# Design review: an antibody Fv against a ribonuclease regulator domain

The target is a regulator of ribonuclease activity B domain-containing protein from Betaproteobacteria. The site lies mostly on its β-strands and takes in an adjoining acidic loop.

Target sequence: MTRYIDFTFLFAEPDEAEAFADDCAELEYQVDISEYDGDDDRYGWIAIVTLKMEPHSAPMTAAEIAMRGFATRHGGRYAGWA

Starting Fv: VH: QVQLVQSGAEVKKPGSSVKVSCKASGGTFRSNETSWVRQAPGQGLEWMGWIGGKRGRTNYAQKFQGRVIITADESSNTAYMELNSLKSEDTAVYYCAKPLYIVNNFGIPVPLRLLDIWGQGTMVTVSS VL: DIVLTQTPLSLPVSLGDQASISCRSSQSSDYWNRARRLHWYLQKPGQSPKLLIYKVSIRHSGVPDRFSGSGSGTDFTLKISRVEAEDLGVYFCSQGSFSTPYTFGAGTKLELK

This is the structural model for those sequences.
Amino acid sequence: MTRYIDFTFLFAEPDEAEAFADDCAELEYQVDISEYDGDDDRYGWIAIVTLKMEPHSAPMTAAEIAMRGFATRHGGRYAGWA
Amino acid sequence: QVQLVQSGAEVKKPGSSVKVSCKASGGTFRSNETSWVRQAPGQGLEWMGWIGGKRGRTNYAQKFQGRVIITADESSNTAYMELNSLKSEDTAVYYCAKPLYIVNNFGIPVPLRLLDIWGQGTMVTVSS
Amino acid sequence: DIVLTQTPLSLPVSLGDQASISCRSSQSSDYWNRARRLHWYLQKPGQSPKLLIYKVSIRHSGVPDRFSGSGSGTDFTLKISRVEAEDLGVYFCSQGSFSTPYTFGAGTKLELK
């Protein structure tokens, strides 16, 4: 059953998160970027991509792979989904 | 269980400014992100803006751009909202509020775009 | 920006009644690449708003199961199966966008006949 899934990415700097968002925009994914006060002080910025899809589906795996690639390119870290 | 305590009620003249404080205490997860929402008597809720975490990035609703200044003091866990050039239409209860955080599958607390913890409200009355 | 239209604006009830409150959004929440889900708050007289239901249908901690939310697209409903005195107050729907993270409906006042 499809539902909204929040994919979370962490960045040290806001310009890195913005570059990630630019890559996501090529797939028409919107990225919500804000400051983040998490436990790991290296990562002060959180980027959330929300997609409507079936959990654990082939489309979800493809989206995760693409976004992880974008995040790694810009020094970011994939931090899970819900 | 974060608690938000706001400064007391204020009576102001048109053209003046007001600064409302919002002190956070308690809870196991700390976040400096704070939103401000107002409610005129008998009216609905109106989001004014927010201030983000450690770096203090602000975002203001267009209606209040140029009149509102939101700041934070990390040493006192206190956020502030200042509204300038007050008019009688600014008479309202002003709330601070913090987002709901949900822990994801990696154990990461993630903020949602909704407000979970609210201060008690500060009545600001603007009268000539 | 999102406009949220609540109906009715006032809902007189007797205790024990079922109650149903509607919220219509000017923007569909079914966009594949957008996460704007509708939420519900209750504001009791003299109190701050409290989160009641989030992401359309998830009850917040401590919210009784007589409250339920449903809907999709632009149309959303909050239901109370048996109204109790503590349920009286003003119900607001809320939804956000990138530019305005918190948009609220005008409210529905649940009050005794």

Residues are numbered sequentially along each chain. All structures and outcomes here are computed rather than measured, so real binding may differ.

At the start, CDR-H3 supplies most of the interface. Heavy N104, N105, F106 and I108 cover target Y78 to W81, heavy V110 rests on target T8 and I48, and heavy P109 and P111 meet target Y36. Elsewhere, the heavy K54 backbone hydrogen-bonds to target D37, and light K55 forms a salt bridge with target D6.

## 1. Heavy R55→T and G56→L

Heavy R55→T and G56→L, both in CDR-H2, are computed to be neutral. The arginine only grazes target G44, whereas the threonine hydrogen-bonds to target D37 through its backbone. Position 56 has no lasting contact either way. The starting design remains the parent.

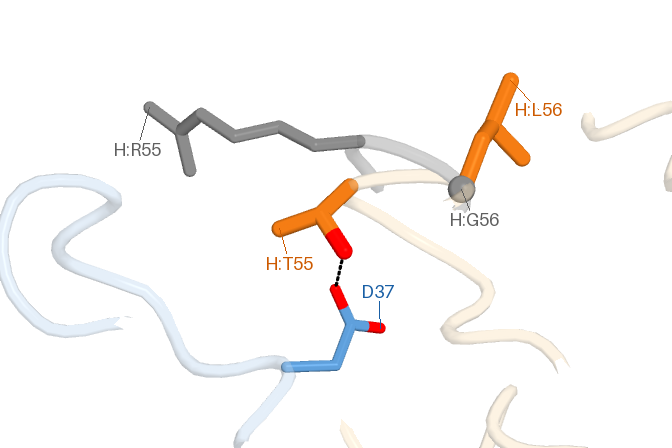
Heavy R55→T and G56→L near target D37, with old side chains gray, new ones orange and target residues blue. Here and below, any dashes link polar atoms that lie close in one sampled model; the text follows the consensus of the predictions, so the two can differ.

## 2. Heavy F106→L and light F98→Y

With heavy F106→L and light F98→Y, the variant matches the parent in silico and is not kept. The smaller leucine retains target A79 and G80 but loses Y78, while the tyrosine newly meets target I33, S34 and W45. Heavy R57 gains a salt bridge to target E35, but contacts lost at heavy P109 and V110 may offset these additions.

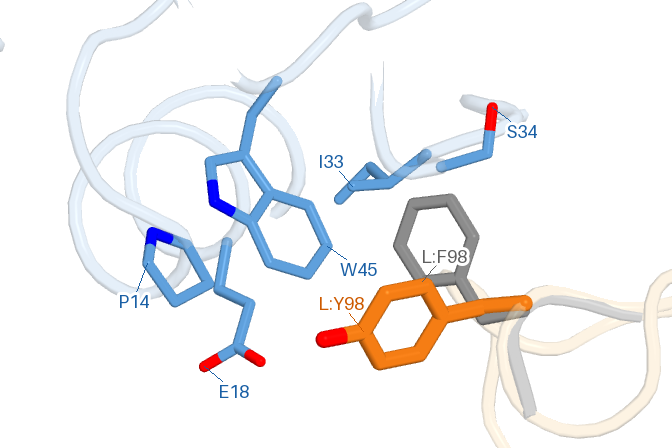
Light F98→Y with target I33, S34 and W45.

## 3. Heavy R57→K, N105→L and R113→N

Heavy R57→K, N105→L and R113→N are predicted to destabilize the complex greatly, leaving no reliable pose. In the parent, both arginines are peripheral, while heavy N105 hydrogen-bonds to the backbone of target W81. Leucine cannot supply the side-chain bond, a plausible cause that this variant does not isolate.

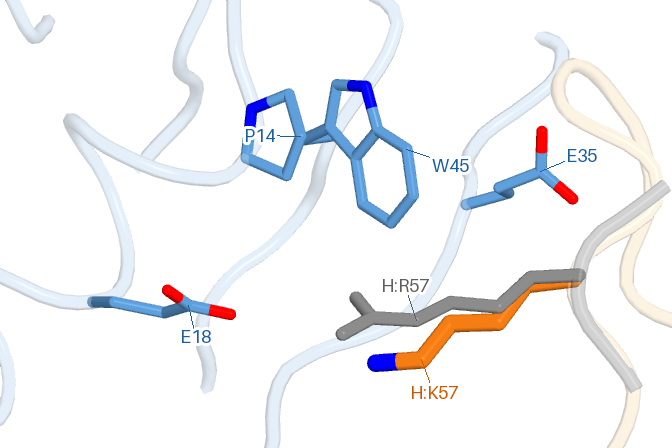
Heavy R57→K, overlaid on the parent's pose beside target E35 and W45.

## 4. Heavy N104→F and I108→Y

The variant carrying heavy N104→F and I108→Y is expected to be a much weaker binder. The parent's asparagine bonds to the backbone of target A79, and its isoleucine lies against the same residue. Aromatic rings may crowd this spot, though the new pose is too uncertain to tell.

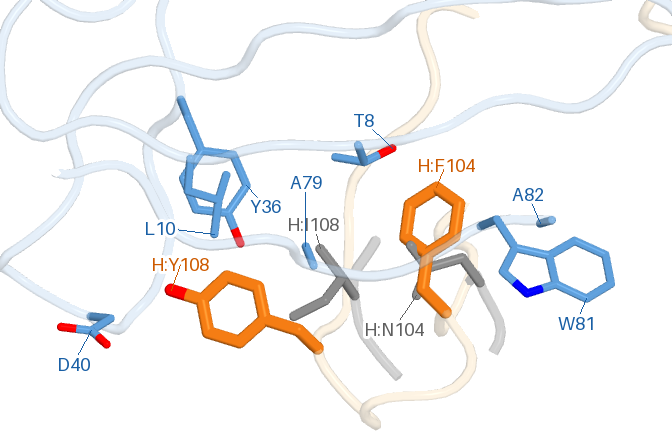
Heavy N104→F and I108→Y among target L10, Y36, A79 and W81.

## 5. Heavy G53→H and light F98→P

Heavy G53→H and light F98→P are predicted to stabilize the complex, and both enter the parent. The histidine's backbone bonds to target D37, which glycine only brushed, and the proline lightly touches target D32 and I33. Heavy N32 also gains a bond to the target D37 backbone, while heavy P109 loses its bond to target Y36. A firmer hold on the acidic loop may explain the gain, but neither change is tested alone.

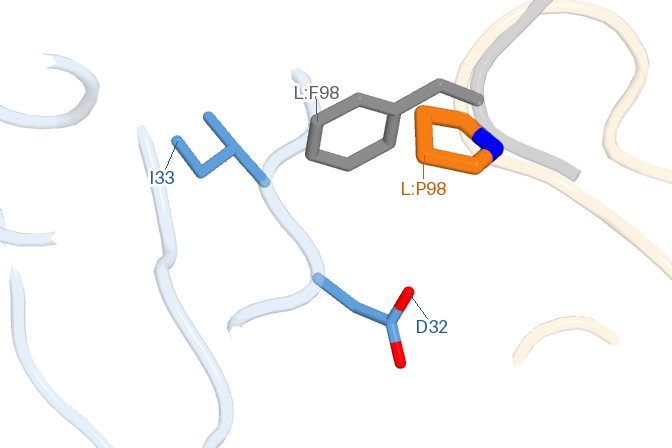
Light F98→P next to target D32 and I33.

## 6. Heavy N104→I and P111→Y, light R34→T

Combining heavy N104→I and P111→Y with light R34→T is computed to be highly unfavorable. No dependable pose emerges. Isoleucine lacks the amide that bonds to target A79, and tyrosine replaces a rigid proline seated on target Y36. Either could matter, whereas light R34 has only marginal contacts to lose.

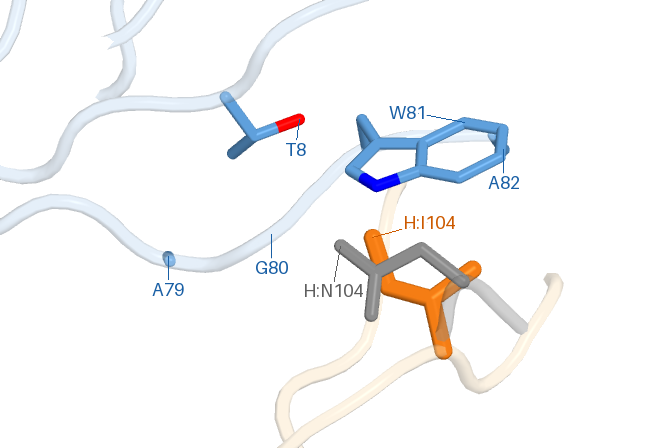
Heavy N104→I, overlaid on the parent's pose with target T8 and A79 to A82.

## 7. Heavy R30→K and F106→L

Heavy R30→K and F106→L leave predicted binding about the same, so the parent stands. The lysine gives up a faint contact with target D39, and heavy E33 and R113 gain hydrogen bonds. Leucine again keeps target A79 and G80 without Y78, suggesting that the aromatic ring is dispensable.

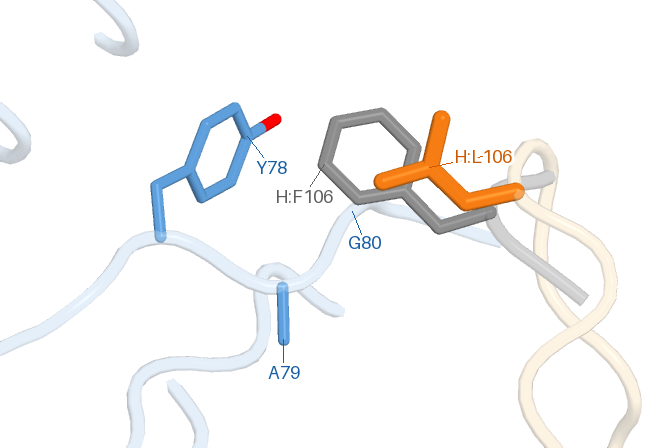
Heavy F106→L beside target Y78, A79 and G80.

## 8. Heavy F106→Y and P111→R, light K55→R

With heavy F106→Y, heavy P111→R and light K55→R, the variant underperforms in silico. The tyrosine loses target Y78, heavy R111 trades packing on target Y36 for polar bonds to S34 and D37, and light R55 keeps the bridge to target D6. The pose shifts, however, and the heavy H53 and K54 backbones release target D37. The new salt bridge may not repay that loss.

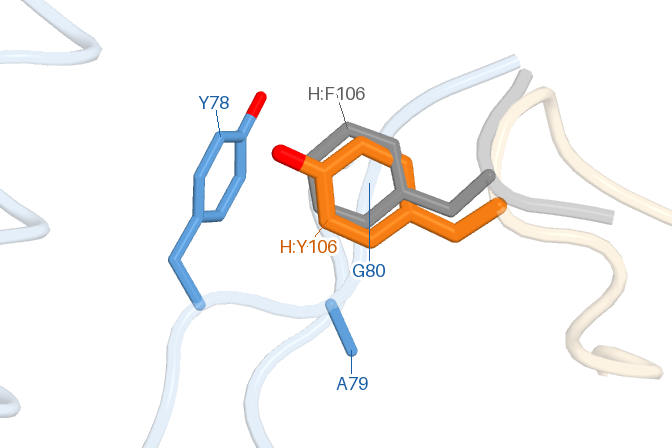
Heavy F106→Y with target Y78 to G80.

## 9. Heavy E33→N, light N33→H and R37→H

Heavy E33→N with light N33→H and R37→H is expected to give a weaker binder. All three original residues only skim the target. Afterward, heavy N33 and light H33 remain marginal, and light H37 loses touch with target I48 and T50. These small differences do not explain the decline.

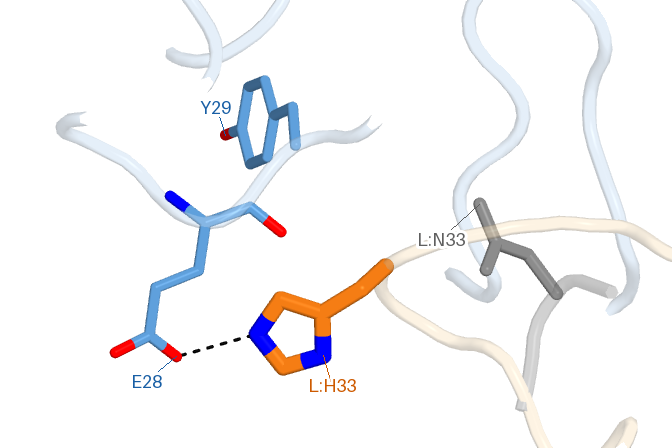
Light N33→H near target E28 and Y29.

## 10. Heavy N104→V and light N33→T

Heavy N104→V and light N33→T are computed to be unfavorable. Valine still lies against target A79 to W81 but cannot make the asparagine's hydrogen bond, and the threonine has no stable contact. Despite added packing elsewhere, heavy N32 and H53 lose their bonds to target D37. Nonpolar contact seems a poor substitute for these polar ones.

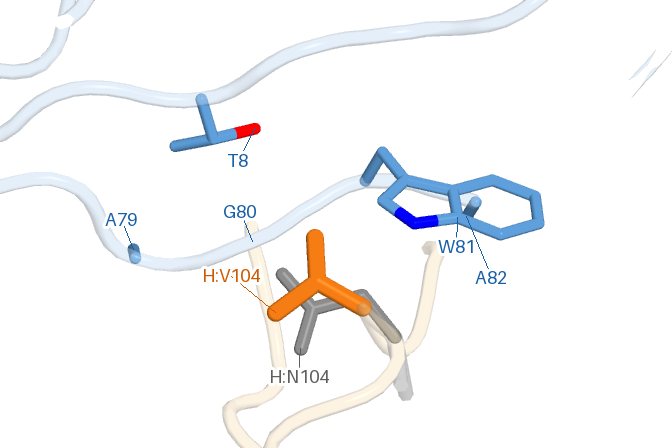
Heavy N104→V alongside target T8 and A79 to A82.

## 11. Heavy R55→D and light D30→S

Heavy R55→D and light D30→S are predicted to destabilize the complex severely. In this parent, unlike the starting design, heavy R55 forms a salt bridge with target D37 and bonds to the D41 backbone. Aspartate instead puts a negative charge near target D37, and heavy K54 loses its bond there. Repulsion is the likely cause, since the serine forfeits only a glancing contact with target Q30.

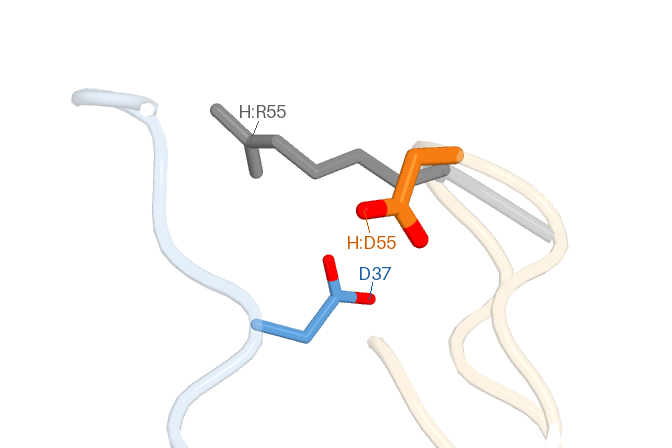
Heavy R55→D beside target D37.

## 12. Heavy G52→K, R55→L and R57→Y

The variant with heavy G52→K, R55→L and R57→Y underperforms by a wide margin in silico. The lysine settles against target E35, but replacing the arginines removes salt bridges to target D37 and E35. The pose moves, and heavy N32, H53 and K54 all lose their bonds to target D37. Leucine and tyrosine appear ill suited to this acidic surface, although added bulk at heavy 52 may contribute.

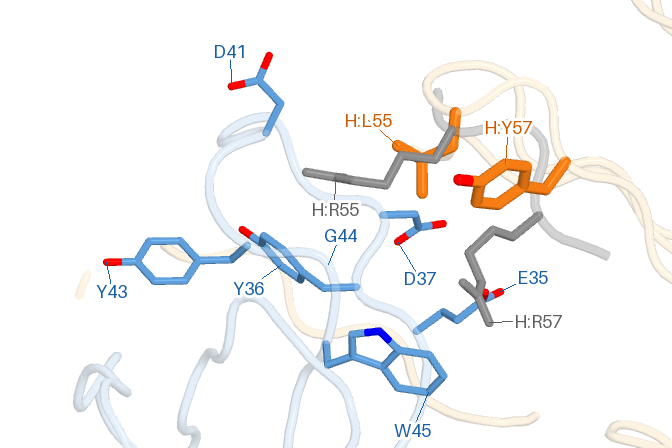
Heavy R55→L and R57→Y with target E35, D37, D41 and W45.

## 13. Heavy N104→E

Heavy N104→E alone is expected to make a far weaker binder. An amide bonded to the target A79 backbone gives way to a carboxylate close to target D6. The pose shifts, and heavy N32, H53 and K54 lose their bonds to target D37. Charge repulsion probably compounds the loss of the asparagine's bond and packing.

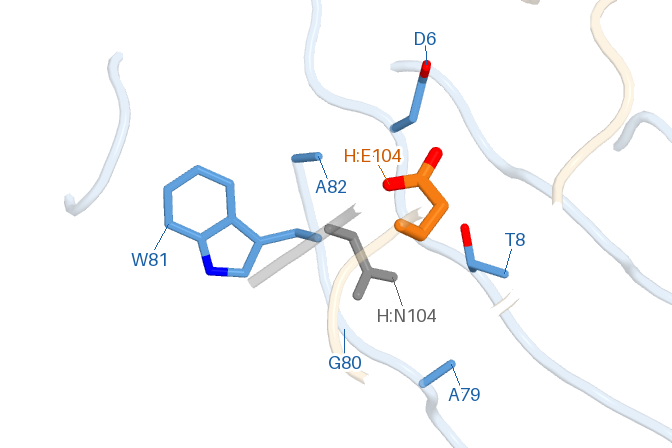
Heavy N104→E with target D6, T8 and A79 to A82.

## 14. Heavy N32→G and P109→I, light R37→I

Together, heavy N32→G, heavy P109→I and light R37→I are computed to be favorable, and this variant becomes the parent. Where the arginine made only light contact, light I37 sits against target T50 and bonds through its backbone to target Q30. The glycine gives up a bond to target D37, and heavy I109, like the proline, just brushes target Y36. Heavy R57, I102 and R113 also gain contacts, so the benefit may be spread across the interface.

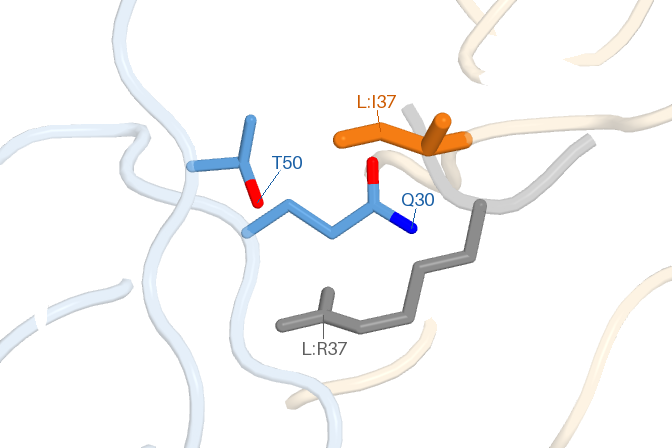
Light R37→I with target Q30 and T50.

## 15. Heavy R113→T and light P98→F

Heavy R113→T and the reversion light P98→F are predicted to destabilize the complex. The arginine hydrogen-bonds to target S34 and the E35 backbone, while the shorter threonine hardly reaches that strand. Phenylalanine extends the proline's packing from target I33 to P14 and W45, yet the pair still falls short. The lost arginine bonds may be responsible, though removing the proline could also count.

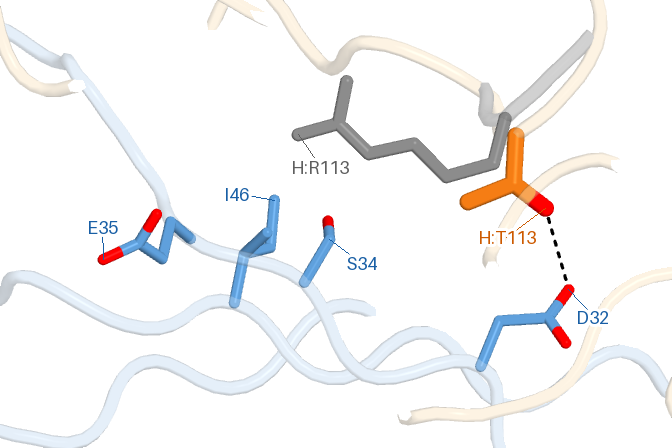
Heavy R113→T near target D32, S34, E35 and I46.

## 16. Heavy R57→T

With heavy R57→T as its only change, the variant outperforms the parent in silico and replaces it. The salt bridge to target E35 gives way to hydrogen bonds from the threonine's side chain and backbone, plus packing against target W45. The pose shifts, the heavy K54 backbone switches from target D37 to E35, and heavy G32 bonds to target D37 as heavy H53 lets go. The short polar side chain probably lets CDR-H2 close around the glutamate.

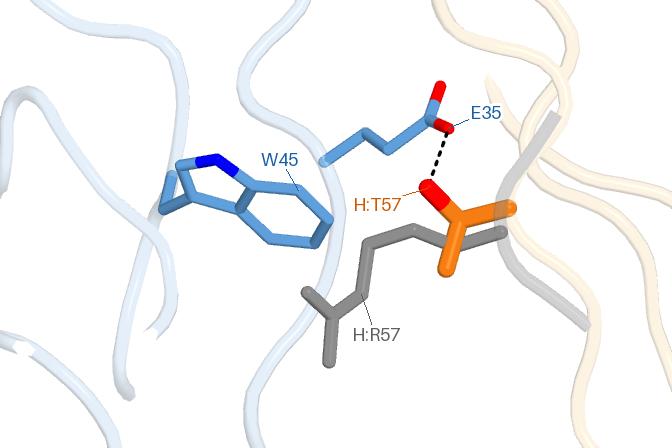
Heavy R57→T beside target E35 and W45.

## The resulting design

Variant 16 is the best overall and is expected to be a far stronger binder than the starting Fv, with a confidently predicted interface. It carries heavy N32→G, G53→H, R57→T and P109→I, and light R37→I and F98→P.

Final Fv: VH: QVQLVQSGAEVKKPGSSVKVSCKASGGTFRSGETSWVRQAPGQGLEWMGWIGHKRGTTNYAQKFQGRVIITADESSNTAYMELNSLKSEDTAVYYCAKPLYIVNNFGIIVPLRLLDIWGQGTMVTVSS VL: DIVLTQTPLSLPVSLGDQASISCRSSQSSDYWNRARILHWYLQKPGQSPKLLIYKVSIRHSGVPDRFSGSGSGTDFTLKISRVEAEDLGVYFCSQGSPSTPYTFGAGTKLELK

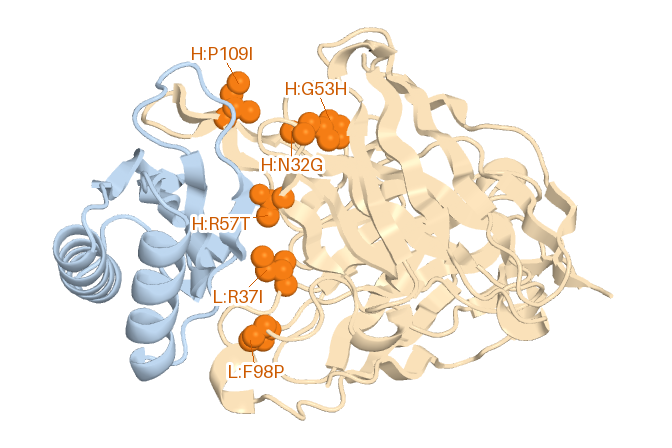
The whole final complex, with the target pale blue, the binder pale orange and side chains that differ from the start as orange spheres.

## What this target wants from a binder

The predictions favor a polar grip on target E35 and the neighboring acidic loop. The backbone of heavy K54 to T57 hydrogen-bonds to that glutamate, with threonine preferred over arginine at position 57. Heavy K54 also pairs with target D41, and heavy G32 holds target D37.

Along target A79 to W81, they favor small amides that bond to the backbone. Every variant replacing heavy N104 fares worse, and the evidence for heavy N105 points the same way but is thinner. Heavy 106 appears to accept leucine as well as phenylalanine.

Across the remaining strands, the modelled interface uses nonpolar side chains at heavy V110 and P111 over target I48, and at light I37 over target Y4 and T50. Long basic side chains complete it, with heavy R113 reaching target S34 and light K55 pairing with target D6.

The predictions argue against negative charge at heavy 104 or 55, near target D6 and D37. They also disfavor trading well-placed hydrogen bonds and salt bridges for hydrophobic bulk.